Biochemist: A methionine, flanked by glycine and threonine in a loop, marks this site on L-dopachrome isomerase from Marasmiineae. The binder is a nanobody, numbered sequentially along its chain.

Target: MPIIELTTNVKAPDAKAFTTALSQKSAEILGMTKYVTVTYKYDESMIFGGTYDPAFTMNVLTVLGIPTEKNAGFSQGFFEFFEKELGVPNDRGYIVFNDPGADRLGYKGTTFNIILASMPSRD

Starting binder: EVQLVESGGGLVQPGGSLRLSCVGSGRINNIVFMGWYRQAPGQEPEFLARIRWDGSTTYADSVKGRFTISRDLAKSTVYLQMDYLKPEDTAVYYCNARLFDEPPEAWGQGTQVTVSS

The predicted pose of the binder on its target:
Amino acid sequence: MPIIELTTNVKAPDAKAFTTALSQKSAEILGMTKYVTVTYKYDESMIFGGTYDPAFTMNVLTVLGIPTEKNAGFSQGFFEFFEKELGVPNDRGYIVFNDPGADRLGYKGTTFNIILASMPSRD
Amino acid sequence: EVQLVESGGGLVQPGGSLRLSCVGSGRINNIVFMGWYRQAPGQEPEFLARIRWDGSTTYADSVKGRFTISRDLAKSTVYLQMDYLKPEDTAVYYCNARLFDEPPEAWGQGTQVTVSS
Repeated sequence: MPIIELTTNVKAPDAKAFTTALSQKSAEILGMTKYVTVTYKYDESMIFGGTYDPAFTMNVLTVLGIPTEKNAGFSQGFFEFFEKELGVPNDRGYIVFNDPGADRLGYKGTTFNIILASMPSRD
Repeated sequence: EVQLVESGGGLVQPGGSLRLSCVGSGRINNIVFMGWYRQAPGQEPEFLARIRWDGSTTYADSVKGRFTISRDLAKSTVYLQMDYLKPEDTAVYYCNARLFDEPPEAWGQGTQVTVSS
């Protein structure tokens, strides 16, 4: 259920191959067993620090209360991936880690906290 | 995958206390709730306690007031504090996790608790 929104001035040669790779890598980094939803936006006009050199911004949305002390490790994993795959230096991007809570995520025409509360339990 | 390892079981006298630990490892960040079950020989597994992603707890009536579930999210660990233990609490105690993912559950291998004089 994580949602990842990436904007970058680096054009991926195969956008679907890239989002597939990022979805799989994000599940690994975030410590999850399923692929994450990824949106990739190429914006050649993105300026970062006053230049148009390779850069990115990314939002990472989760709702299950992952402790914020894990964000540094997540950040390291994502920056390593983008340096390898996009050629972006580790000082030319920002990542926002956002957890609005399960009651602020809509799914199946309701909210995620209601869906989670309805999951079967063992008594 | 998610792996769960229980510890803290052992032999204790009636009226005594034990604290069980369950350490999770692997892809743990999709866990919706974790809980404790026990099984005595020849019996069906019995639910004891559960702690959800939001920290809320549920207890079986048989242990309410004697057992306390808690967690340390930084250590990926869930605890069961067991007080005023009775011989009928003798069982293998299992940790369980329910995930919003597949596979939907993980179980530990269990830890033996024996309450006898």

Structural biologist: The structures and outcomes alike are computed, with each effect judged at the predicted interface rather than measured.

Biochemist: Binder E105 in CDR3 grazes target R122. Does E105F weaken or strengthen the association?

Structural biologist: Neither, in the prediction. The ring lies along target P120 through D123, but binder F100 loses target M119, perhaps offsetting that.

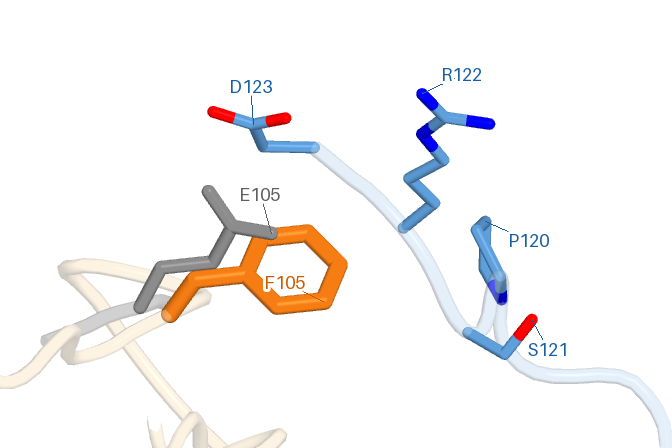
Binder E105F beside target P120 through D123, with the old side chain gray, the new one orange and target residues blue. Dashes in these pictures mark polar contacts in a single prediction; the text counts only contacts that most of the models share.

Biochemist: In CDR1, I28 makes a backbone hydrogen bond with target G31. N29 hydrogen-bonds to target L30, G31 and K70 and touches M32 and I66. Say what I28L+N29D does.

Structural biologist: It greatly loosens the predicted interaction, leaving no reliable pose. Aspartate cannot donate side-chain hydrogen bonds as asparagine does, a plausible cause, though I28L may contribute.

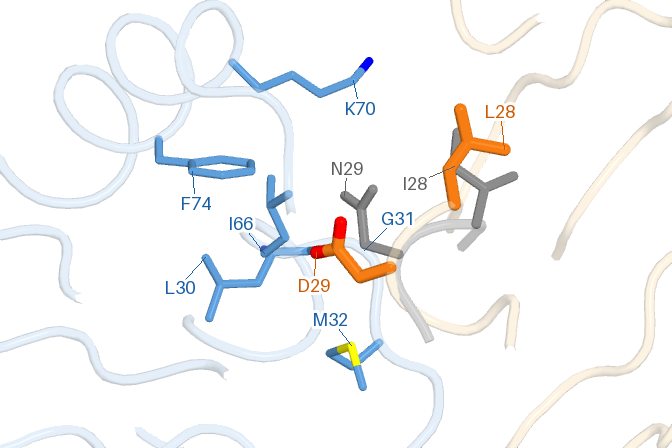
Binder I28L+N29D near target L30, G31, M32, I66 and K70.

Biochemist: CDR1's R27 rests on target G31, M32 and T33, hydrogen-bonding to M32's backbone. Describe the affinity change from R27F.

Structural biologist: Predicted affinity holds steady. The ring keeps target G31 and M32, so the hydrogen bond seems dispensable.

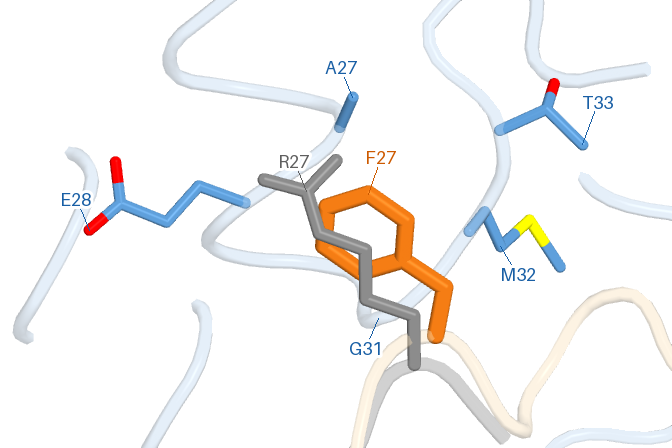
Binder R27F near target G31, M32 and T33.

Biochemist: F33 in CDR1 leans on target S121. What consequence does F33E have?

Structural biologist: Predicted binding is essentially unchanged. Glutamate finds no lasting partner, suggesting the ring contributes little.

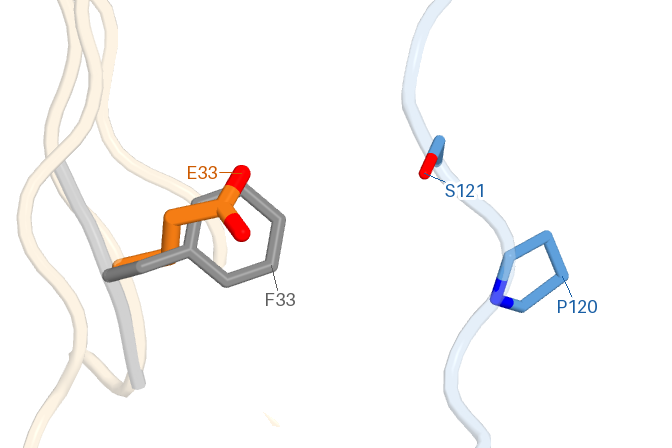
Binder F33E near target P120 and S121.

Biochemist: R50 in CDR2 brushes target S121, R122 and D123. Would R50N strengthen the grip?

Structural biologist: No, modelled binding stays roughly level. Asparagine only skims target S121, and there was probably little to lose.

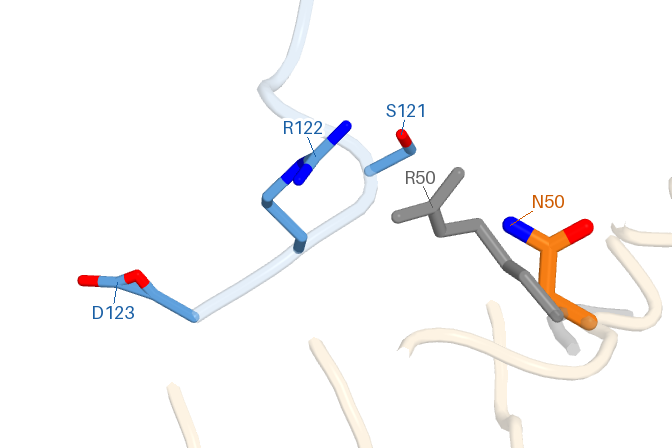
Binder R50N near target S121, R122 and D123.

Biochemist: P104 in CDR3 has no consistent target contact. Quick check on P104E: gain, loss or wash?

Structural biologist: A predicted wash. Glutamate also stays clear of the target, which likely explains it.

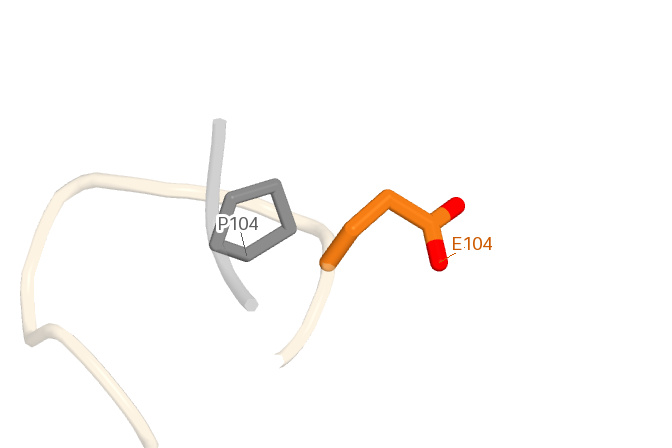
Binder P104E, with no target residue close enough to draw.

Biochemist: N30 in CDR1 sits against target M32. Does N30G weaken or strengthen the association?

Structural biologist: It strengthens the predicted association, so this design becomes the parent sequence. Glycine just grazes target G31, M32 and L64, while binder F100 gains target I115 and binder W107 gains target R122. Less bulk and a freer backbone may let the nanobody settle better.

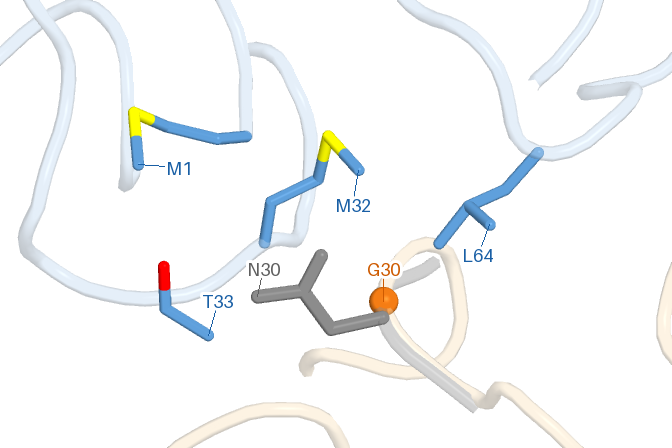
Binder N30G near target M1, M32, T33 and L64.

Biochemist: With G30 making those light contacts and I28 bonded to target G31, say what I28F+G30Y does.

Structural biologist: It loosens the modelled interaction. F28 skims target K70, and Y30 reaches target M1, P2, M32, T62, L64 and I66. However, binder N29 loses its backbone bond to target G31, and binder F100 loses target I115 and L116. Either ring might be displacing the loops.

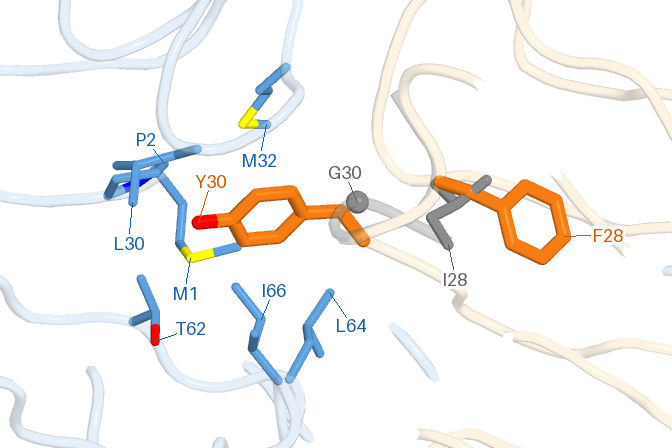
Binder I28F+G30Y near target M1, P2, M32, T62, L64 and I66.

Biochemist: In this parent sequence, E105 forms a salt bridge with target R122. Describe the affinity change from E105F here.

Structural biologist: Predicted affinity barely moves. The ring covers target S121 through D123, apparently an even trade for the salt bridge.

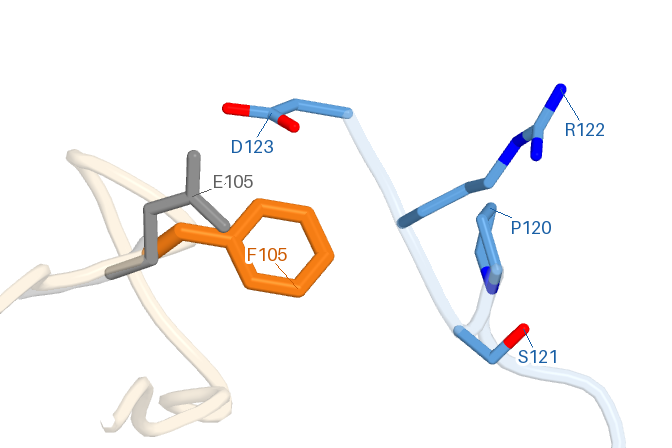
Binder E105F in the N30G background, beside target P120 through D123.

Biochemist: Binder M34 in CDR1 makes no regular contact with the target. What follows from M34S?

Structural biologist: Predicted binding becomes stronger, and the substitution joins the parent sequence. Serine makes no steady contact either, so the contacts don't explain the gain.

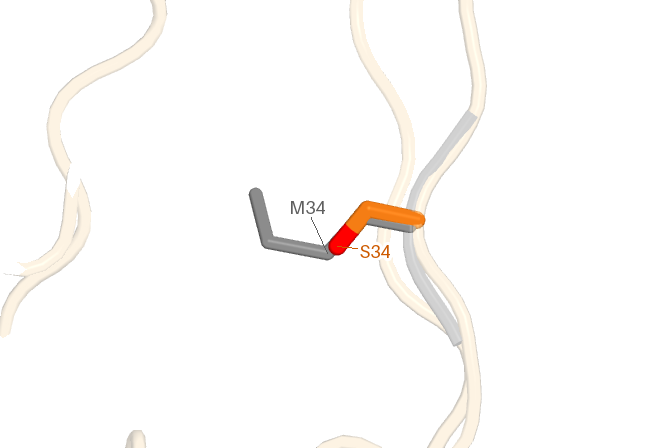
Binder M34S, with no target residue within drawing range.

Biochemist: N29 still engages target L30, G31, M32, I66 and K70. Would N29G strengthen the grip?

Structural biologist: No, the predicted grip is far weaker. Only the backbone bond to target G31 survives. This isolated substitution suggests that the asparagine side chain anchors CDR1, its amide bridging the target's L30 backbone and K70.

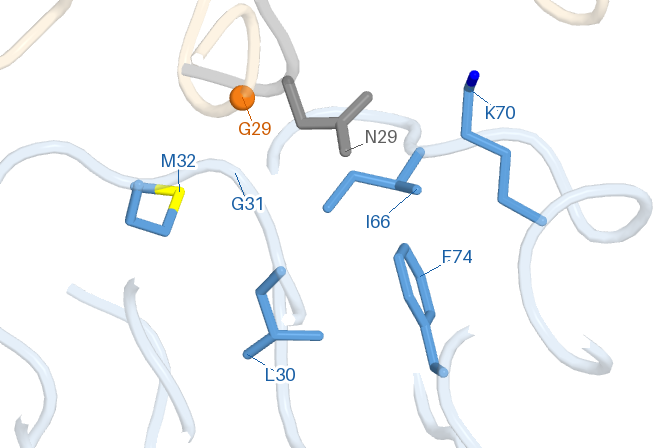
Binder N29G near target L30, G31, M32, I66 and K70.

Biochemist: With M34S present, E105 only brushes target R122. Is E105F now a gain, loss or wash?

Structural biologist: A computed wash. The ring again meets target S121 through D123, a polar stretch that may offer it little reward.

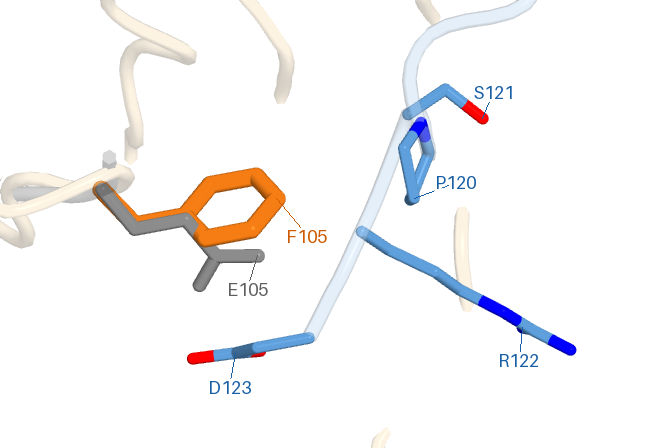
Binder E105F in the N30G+M34S background, beside target P120 through D123.

Biochemist: N29 has its hydrogen-bond network, and R98 in CDR3 contacts target M119. Does N29F+R98G weaken or strengthen the association?

Structural biologist: It weakens the predicted association severely, and no dependable pose emerges. Losing the amide could be enough, given N29G, but R98G's share is unknown.

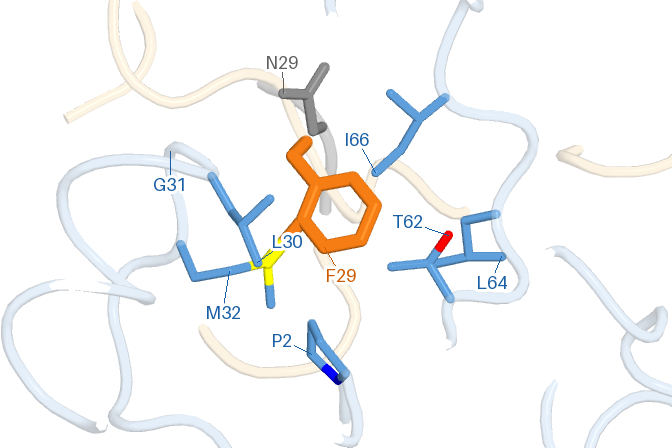
Binder N29F near target L30, G31, M32, L64 and I66.

Biochemist: V32 in CDR1 nestles against target L116 and M119. Say what V32T does.

Structural biologist: It loosens the predicted interaction. Threonine keeps only target L116. It is similar in size to valine, so its hydroxyl probably suits this greasy patch less well than a methyl.

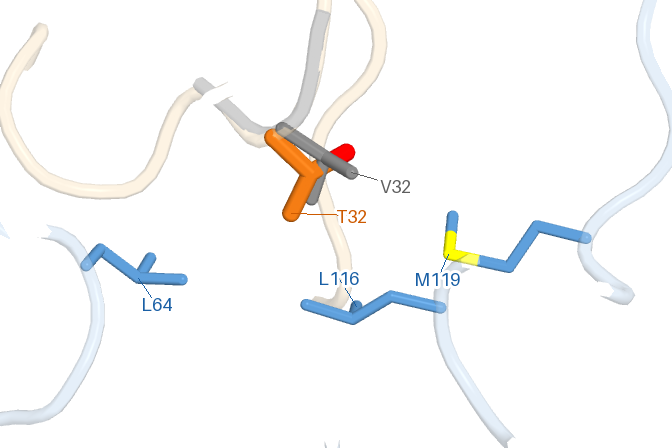
Binder V32T near target L64, L116 and M119.

Biochemist: I28 has its backbone bond to target G31, and E105 grazes target R122. Describe the affinity change from I28T+E105F.

Structural biologist: Predicted affinity rises, and both enter the parent sequence. T28 lightly touches target G31 and K70, F105 covers target S121 through D123, and binder F33 gains target M119. E105F alone is neutral, which points to I28T or the pairing, though the contacts leave the reason unclear.

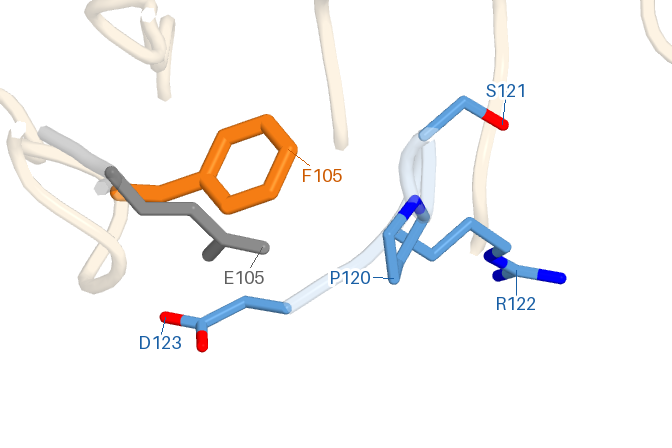
Binder E105F from the I28T+E105F design, beside target P120 through D123.

Biochemist: G30 skims target G31, M32 and L64, while F105 lies on target S121 through D123. What consequence does G30I+F105Q have?

Structural biologist: Predicted binding becomes much weaker. I30 meets target L64 and F112, Q105 hardly reaches target R122, and binder N29 loses its bonds to target L30 and G31. As in the G30Y design, bulk may unseat N29, but neither substitution is isolated.

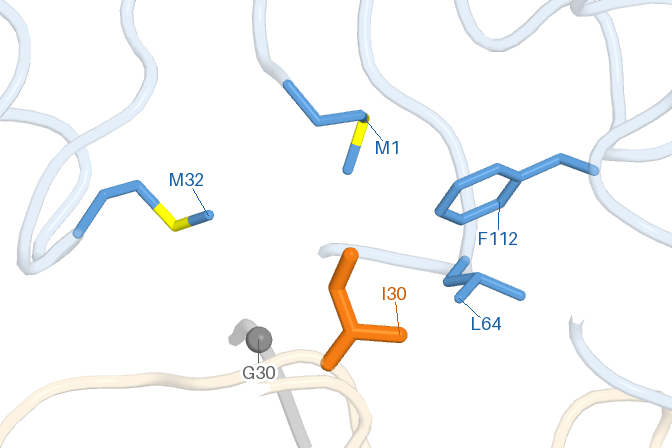
Binder G30I near target M1, M32, L64 and F112.

Biochemist: D101 in CDR3 touches target T33 and hydrogen-bonds to K34's backbone. Would D101Y strengthen the grip?

Structural biologist: No, it weakens the modelled grip. Tyrosine rests on target K34 and bonds to M1's backbone instead. The short aspartate probably fits the backbone of this target loop better.

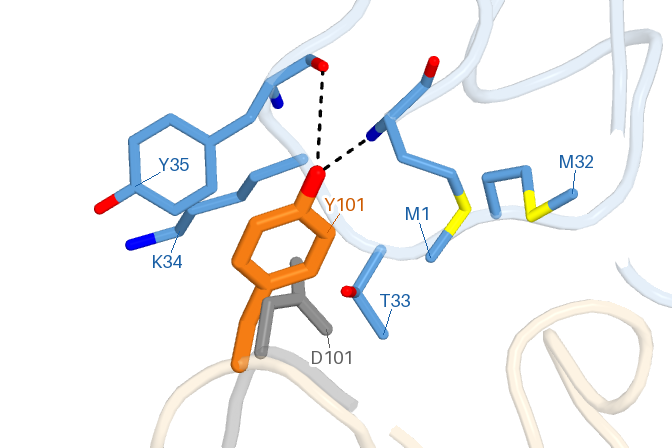
Binder D101Y near target M1, T33, K34 and Y35.

Biochemist: Which design is best overall?

Structural biologist: The one carrying I28T+N30G+M34S+E105F. It has a confidently modelled interface and is predicted to bind far better than the start.

Its sequence: EVQLVESGGGLVQPGGSLRLSCVGSGRTNGIVFSGWYRQAPGQEPEFLARIRWDGSTTYADSVKGRFTISRDLAKSTVYLQMDYLKPEDTAVYYCNARLFDEPPFAWGQGTQVTVSS

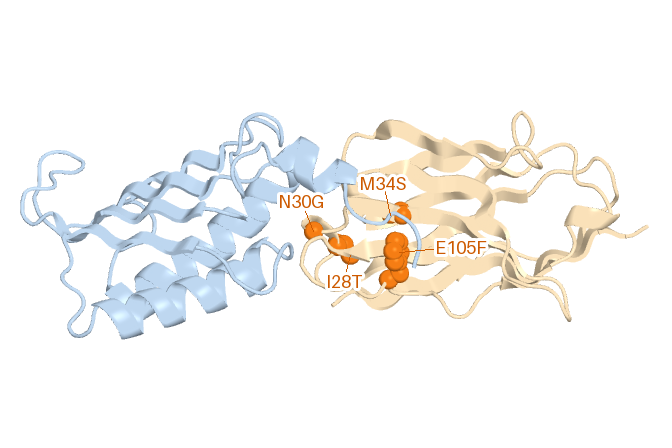
The final complex, with the target pale blue, the binder pale orange and side chains that differ from the start as orange spheres.

Biochemist: What does this target want from a binder?

Structural biologist: The predictions favor asparagine at binder position 29, hydrogen-bonding to target L30, G31 and K70, with glycine beside it at 30. They favor nonpolar valine at binder 32 against target L116, and compact aspartate at 101 against target T33 and K34. Binder W53 and F100 also cover the hydrophobic surface around target L116, though neither is varied.

Serine is preferred at binder 34, as is threonine at 28 paired with phenylalanine at 105. Binder positions 27, 33, 50 and 104 tolerate the substitutions tried. The predictions argue against replacing binder N29, adding a hydroxyl at 32, placing a large ring at 101 and, less certainly, adding bulk at 30.